# Mutations of a nanobody designed against ferredoxin

The starting design was a 121-residue nanobody modelled against the strands and adjoining loops of a ferredoxin from Pseudomonadota. All structures and outcomes here come from computation rather than measurement.

Target sequence: MPRGCKCKGHIMISVTFITNDNKVLQGPENSNLLRISLRGQGGIPFKCGGGLCGTCKCRIEQGQEHVDAVKPKERKHLSDEQIDQGYRMACQTFVNGDVSVSW

Starting binder: EVQLLESGGGEVQPGGSLRLSCAASGFTISDYQMSWYRQAPGKQREWVSTILTTGRIVYAESVKGRFTISRDNAKNTLYLQMSSLRAEDTAVYYCAALRILSRRSLVFKYWGQGTLVTVKP

The predicted pose of the binder on its target:
């Protein structure tokens, strides 16, 4: 069993919320994007808390290589064109490096 | 000293055009994510447009097709070309710069003082 979850000197990632005055919030690697936003008032819209209603749609403007893969659930709310443009459902998105988001 | 100085605001009729400038000193704008924001009286500040360090440009839906952000690295100046102006575009417009050096835990964020745009009938 790998021991990767107990790293000393843990590196923080930064999320820039462009639409909200470029507010910058930080979290550990593999943080959920919507949860970072909720904890620090990042401003990503939401309604259902679970993100299944499509309300937490955002666009990854920079740092696309730092987010996890698009989930099948997201394709119910996002077209192939939107995915190609960098749109994600924040509730389904995990961040492992610096990213910038707009909505 | 870091400074962002907006200019080009003024009064304009509906349907008119204005070009805003944001002259930067003390840093190189091509190293920064550069943005325009606006704030109408009694309202929260609203994001307008951003040009990323990669050159990627993004706009708020309310201004797409009417506003164009650009930068001139030789003049260290950010621009916002506004056309088809409407009454709801009346606001103080702010230039903002952002740079994050995550490995050093440093965030550089600077704001200008704003330039007033008034769209009058």
């Amino acid at each position: 069993m790998p021991r990767g979850c107990k790293c000393k000197g843990h590196i923080m990632i930064s999320v820039t919320f462009i639409t909200n005055d470029n507010k910058v919030l930080q979290g550990p690697e593999n943080s959920n994007l919507l949860r970072i936003s909720l904890r620090g008032q990042g401003g990503i819209p939401f309604k259902c808390g679970g993100g299944l209603c499509g309300t937490c749609k955002c666009r990854i403007e920079q740092g696309q290589e730092h987010v996890d893969a698009v989930k099948p659930k997201e394709r119910k709310h996002l077209s192939d064109e939107q995915i190609d443009q960098g749109y994600r459902m924040a509730c389904q998105t995990f961040v492992n490096g610096d990213v910038s988001v707009s909505w | 000293e870091v400074q962002l100085l907006e200019s080009g605001g003024g009064e304009v009729q509906p349907g008119g055009s204005l070009r805003l400038s944001c002259a930067a000193s003390g840093f190189t704008i091509s190293d920064y994510q550069m943005s325009w924001y606006r704030q109408a009286p009694g309202k929260q500040r609203e994001w307008v447009s951003t040009i990323l360090t990669t050159g990627r440009i993004v706009y708020a839906e309310s201004v797409k097709g009417r506003f164009t952000i650009s930068r001139d690295n030789a003049k260290n100046t950010l621009y916002l070309q506004m056309s088809s102006l409407r009454a709801e575009d009346t606001a103080v417009y702010y230039c903002a710069a952002l740079r994050i050096l995550s490995r050093r835990s440093l965030v550089f964020k600077y704001w200008g003082q704003g330039t007033l745009v008034t769209v009058k009938p």

Numbering is sequential along each chain and follows no antibody scheme. Binder Q33 and S35 in CDR1 and framework Y37 hydrogen-bonded to target N22, while framework residues covered the target loop containing I18, T19 and D21. CDR2 lay against target E61 and Q62, and CDR3 crossed target S14, T16 and V24 and reached D98.

## Step 1. K109G

The K109G change seemed to hurt predicted binding greatly. Binder K109, in CDR3, had only grazed target D21, N22 and K23, yet the variant could not be placed reliably. Such faint contacts do not explain the loss, though glycine may have loosened the loop. The starting design was kept.

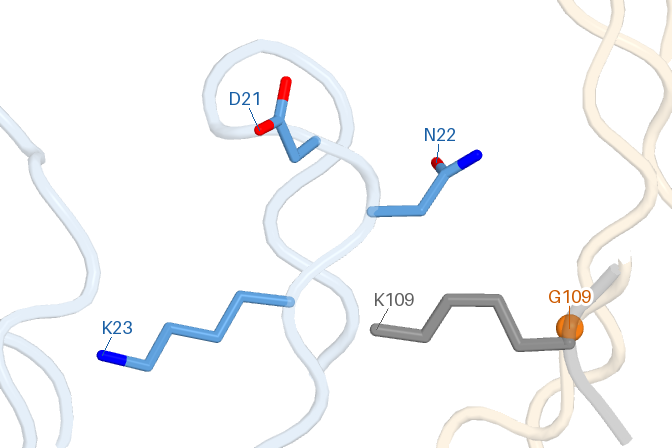
K109G laid onto the earlier pose, with the old side chain gray, the new residue orange and target D21, N22 and K23 blue. Here and below, any dashes link polar atoms that lie close in one sampled model; only those that persist from model to model count as bonds in the text.

## Step 2. L98Y

Bearing the L98Y substitution, the binder was predicted to bind much less strongly. The CDR3 leucine had rested on target T16, N22 and V24, whereas tyrosine yielded no dependable complex. This strand surface may suit the shape of leucine better than a rigid phenol ring. Leucine stayed.

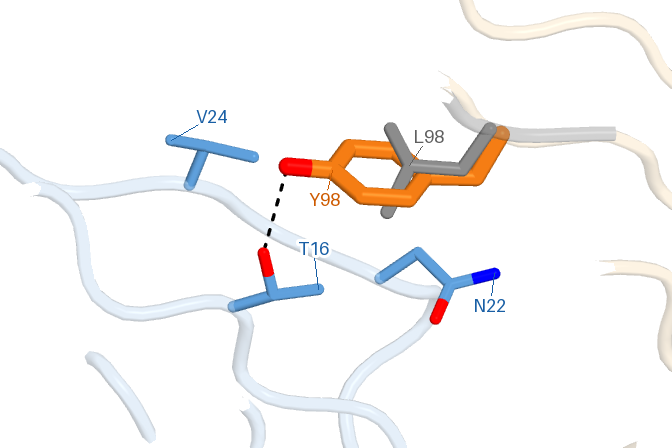
L98Y beside target T16, N22 and V24.

## Step 3. R56N and I100T

R56N with I100T likely made the nanobody a tighter binder, and the pair became part of the best design so far. In CDR2, R56 had formed a salt bridge with target E61 but lay near the positive target R59. Asparagine removed that like-charge pairing and hydrogen-bonded to the E61 backbone. In CDR3, threonine, branched like isoleucine, preserved packing on target S14 and V24 and added a hydrogen bond to target D98.

Binder W47, T50 and L52 gained contacts with target D21, N22 and I18, respectively. Binder Y37 lost its bonds to the target I18 and N22 backbones, and W47 left target S102. Neither mutation can be credited alone.

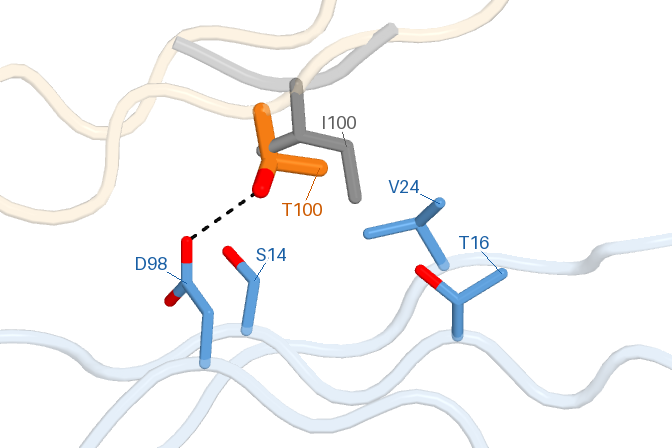
I100T beside target S14, T16, V24 and D98.

## Step 4. Q33I and S105L

The Q33I and S105L variant was predicted to bind far less tightly than the best design so far. Binder position 33 traded its hydrogen bond to target N22 for a glancing contact with target S100. In CDR3, L105 settled on target M12, which serine had only brushed, while T100 lost its packing on target S14. The new hydrophobic contact apparently could not offset the losses, and both mutations were dropped.

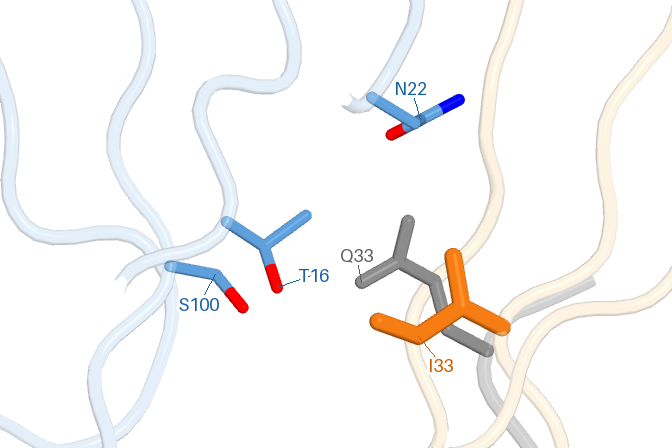
Q33I beside target T16, N22 and S100.

## Step 5. L98N

Once L98N was introduced, the nanobody became a much weaker binder in the model. Leucine's contact with target V24 gave way to an uncertain placement. Asparagine is similar in size but polar, which suggests that this site depends on hydrophobic character as well as fit. Leucine was retained.

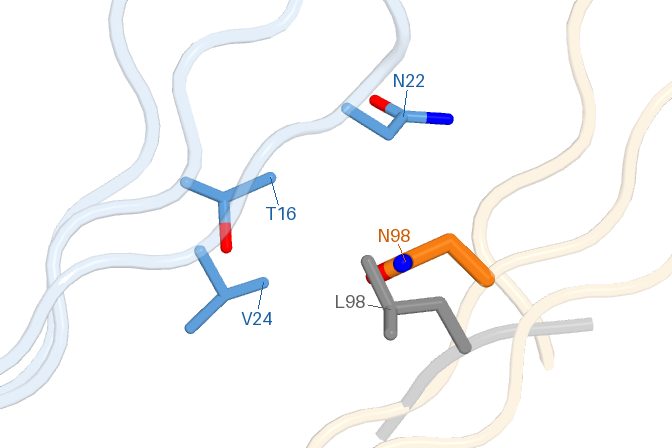
L98N beside target T16, N22 and V24.

## Step 6. T50H and V107T

The main effect of T50H with V107T was to weaken the predicted interaction sharply. T50 in CDR2 had hydrogen-bonded to target N22, and V107 in CDR3 had leaned on target V24. No reliable arrangement emerged for the variant, which was discarded. Histidine may have crowded N22, or threonine may have made a nonpolar contact too polar.

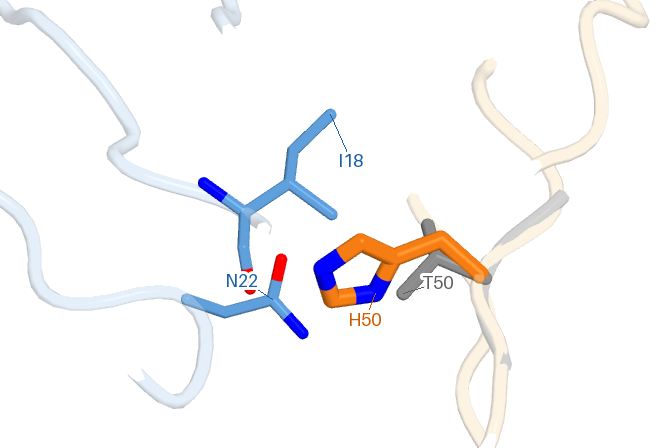
T50H laid onto the earlier pose, beside target I18 and N22.

## Step 7. L98F

The L98F change seemed to do great harm to modelled binding and was not kept. Leucine had met target V24, but phenylalanine left the binding mode unresolved. Hydrophobicity alone thus appeared insufficient, and the tyrosine hydroxyl was probably not the sole difficulty in step 2.

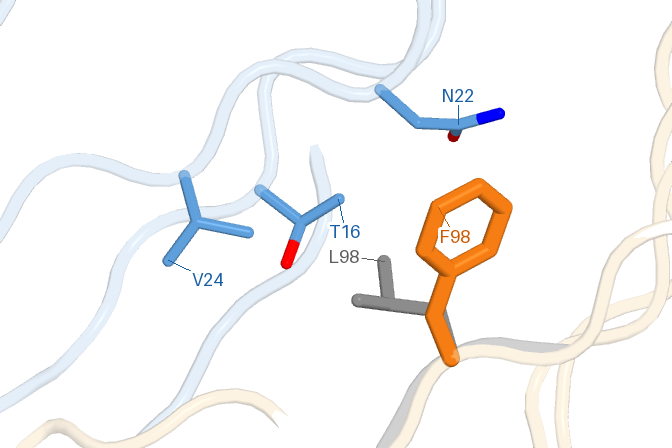
L98F laid onto the earlier pose, beside target T16, N22 and V24.

## Step 8. Q33L and S35H

Bearing Q33L and S35H, the binder was expected to bind far less strongly. Both original CDR1 residues had hydrogen-bonded to target N22, and the variant had no convincing bound structure. A leucine side chain cannot make that bond, and histidine needs much more room than serine, so either could be responsible. Neither was adopted.

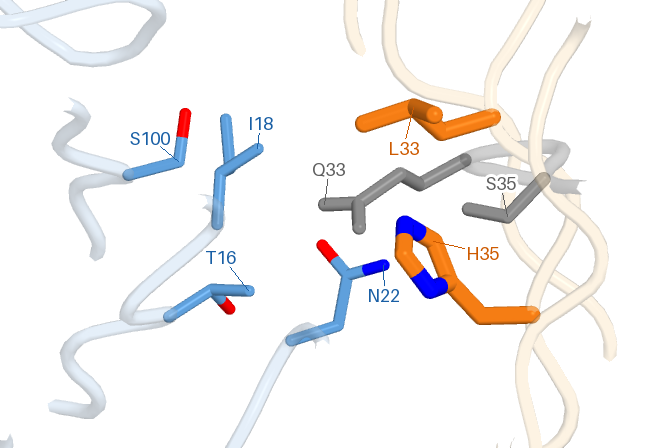
Q33L and S35H beside target T16, I18, N22 and S100.

## Step 9. S105G

S105G likely made the nanobody a tighter binder than the best design so far and was carried forward. The CDR3 serine had only skimmed target M12 and Q26, and glycine made no lasting contact. The gains lay elsewhere: binder T54 hydrogen-bonded to the target E61 backbone, binder N56 bonded to its side chain, and binder S102 packed against target I13. Glycine's backbone freedom may have let the loops seat more closely.

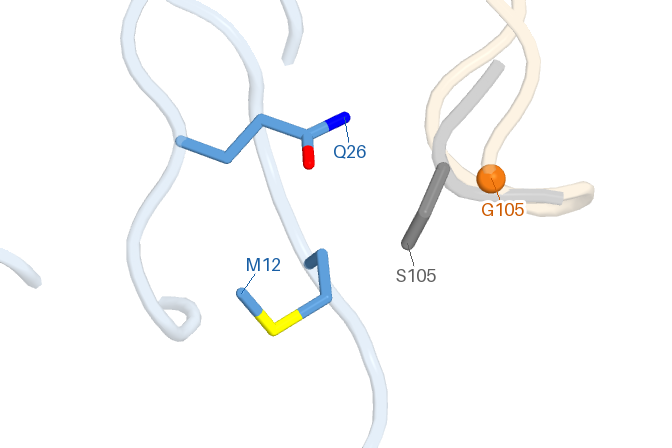
S105G beside target M12 and Q26.

## Step 10. L106I

The L106I variant was computed to bind much less tightly than the best design so far and was set aside. Neither side chain at this CDR3 position touched the target consistently, but the binder shifted. Its S35 lost a hydrogen bond to target N22, and its Y37 and W47 lost theirs to target D21. Branching nearer the backbone may have reshaped the loop and moved the whole interface.

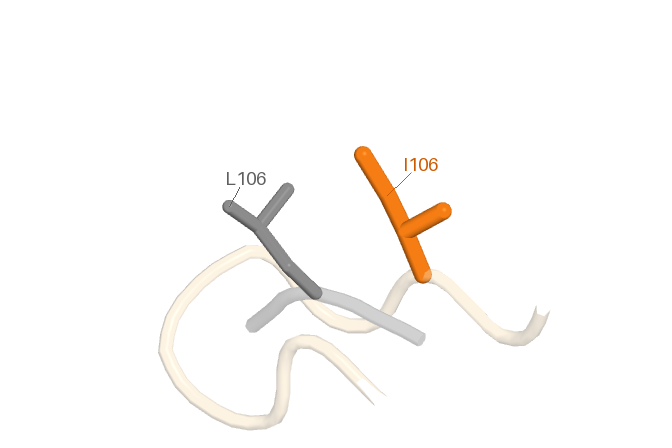
L106I, with no target residue near enough to be drawn.

## Step 11. L98V and T100R

Once L98V and T100R were introduced, predicted binding became far weaker, with no trustworthy complex. Both original residues had touched target V24, and binder T100 had also engaged target S14 and D98. Valine may have been too short, while arginine, despite a charge complementary to D98, may have been too long. Both were rejected.

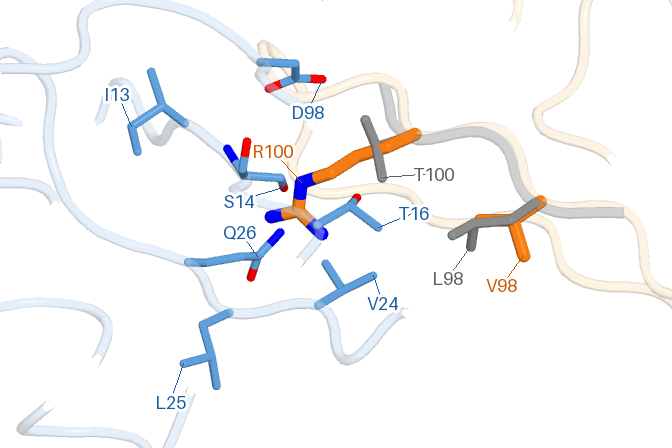
L98V and T100R laid onto the earlier pose, near target S14, T16, V24 and D98.

## Step 12. T50Y and T53L

The notable point about T50Y with T53L was that the pair greatly weakened the modelled interaction. These CDR2 threonines had hydrogen-bonded to target N22 and Q62, respectively, and the variant could not be positioned with confidence. Tyrosine plausibly overfilled the space by N22, while leucine removed a bonding hydroxyl. Both threonines remained.

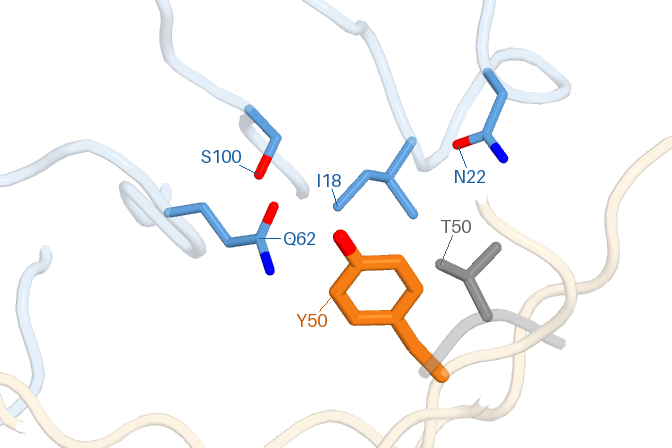
T50Y beside target I18, N22, Q62 and S100.

## Step 13. L52N and T54Y

The L52N and T54Y changes seemed to hurt predicted binding severely and were dropped. In CDR2, L52 had nestled against target I18, E61 and Q62, while T54 had bonded to the E61 backbone and touched Q62. The variant's placement was uncertain, perhaps because of lost nonpolar packing or added aromatic bulk.

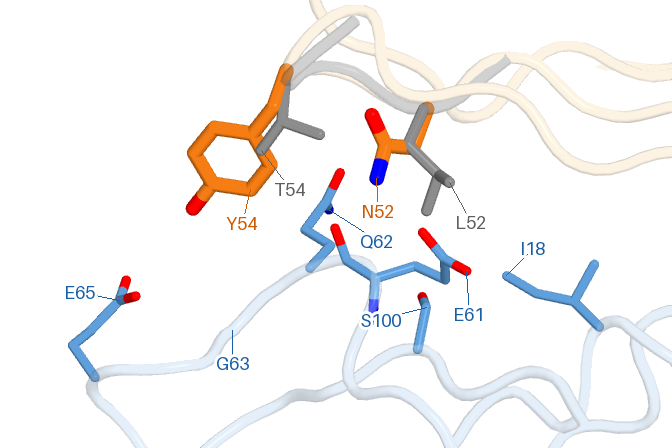
L52N and T54Y laid onto the earlier pose, near target I18, E61 and Q62.

## Step 14. T50E

Bearing T50E, the binder was predicted to bind much less strongly. Threonine had hydrogen-bonded to target N22, whereas glutamate gave no credible complex and was not kept. This mutation isolated position 50 and, consistent with the histidine and tyrosine pairs, suggested that a small, neutral side chain fits best there.

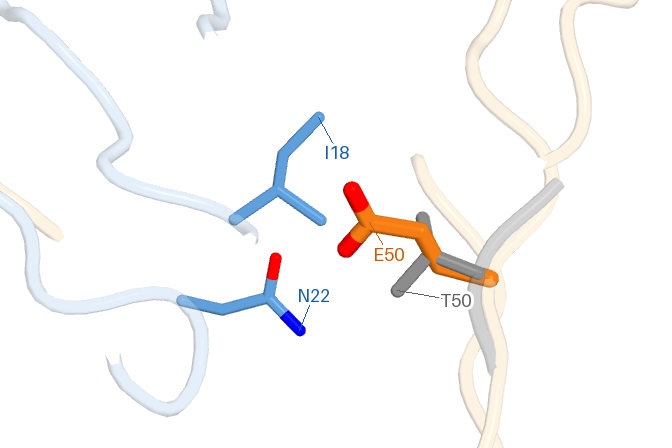
T50E laid onto the earlier pose, beside target I18 and N22.

## Step 15. Q33R and T100L

Q33R with T100L likely made the nanobody a far looser binder, with no well-defined predicted pose. Binder Q33 had by now bridged target N22 and S100 through hydrogen bonds, a geometry arginine may not reproduce. Leucine lacked the hydroxyl with which binder T100 could bond to target D98 while packing on S14 and V24. The pair was discarded.

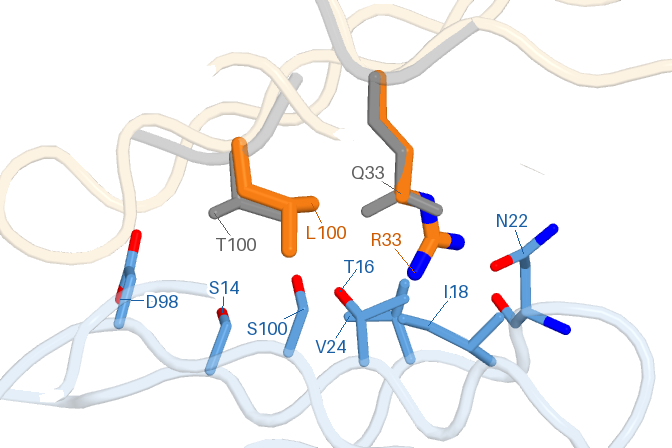
Q33R and T100L laid onto the earlier pose, near target S14, N22, V24, D98 and S100.

## Step 16. T100H and S102H

The T100H and S102H variant was predicted to bind far less tightly than the best design so far. Both original CDR3 residues had hydrogen-bonded to target D98, and binder S102 had also bonded to target S14 and touched I13. Two imidazole rings may not fit this compact network. The variant found no reliable placement and was not retained.

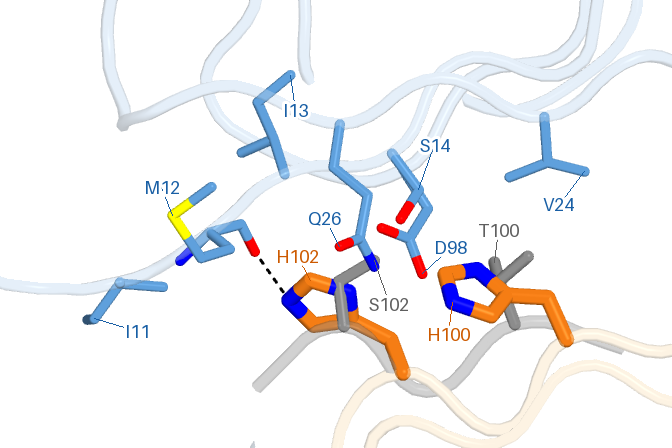
T100H and S102H near target I13, S14, V24 and D98.

## Step 17. T54N and F108L

Once T54N and F108L were introduced, the nanobody became a tighter binder in the model, and both were kept. Like threonine, N54 in CDR2 bonded to the target E61 backbone and packed against Q62, but it added a hydrogen bond from its own backbone to Q62. Position 108 in CDR3 made no persistent target contact before or after. The new bond may have helped, though an indirect effect of F108L cannot be excluded.

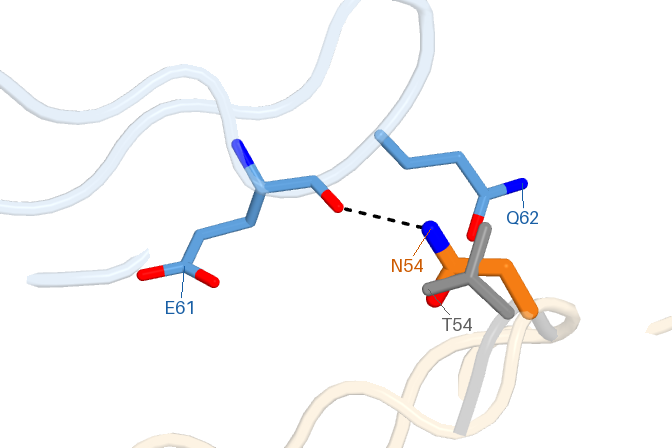
T54N beside target E61 and Q62.

## The resulting design and the target's preferences

The best design overall carried T54N, R56N, I100T, S105G and F108L, and was predicted to bind far better than the start, with a confidently modelled interface.

Final binder: EVQLLESGGGEVQPGGSLRLSCAASGFTISDYQMSWYRQAPGKQREWVSTILTNGNIVYAESVKGRFTISRDNAKNTLYLQMSSLRAEDTAVYYCAALRTLSRRGLVLKYWGQGTLVTVKP

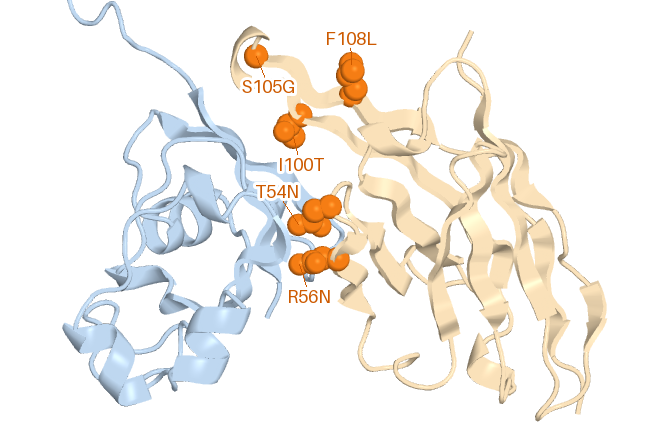
The final complex, with the target pale blue, the binder pale orange and side chains that differ from the start as orange spheres.

The predictions favor surrounding target N22 with neutral hydrogen-bonding groups, supplied by binder Q33, S35, Y37 and T50, while binder W47 covers the neighboring loop. At target E61 and Q62 they favor binder L52 for packing and compact polar residues at binder positions 53, 54 and 56. Target V24 appears to prefer aliphatic partners, binder L98 especially and possibly V107, whereas target S14 and D98 suit the small hydroxyl side chains of binder T100 and S102.

The predictions argue against aromatic or polar replacements for binder L98, and against bulk or charge around target N22 and D98, although much of the latter evidence came from paired mutations. CDR3 positions with little target contact also call for care: glycine was favored at 105, but glycine at 109 and isoleucine at 106 were strongly disfavored.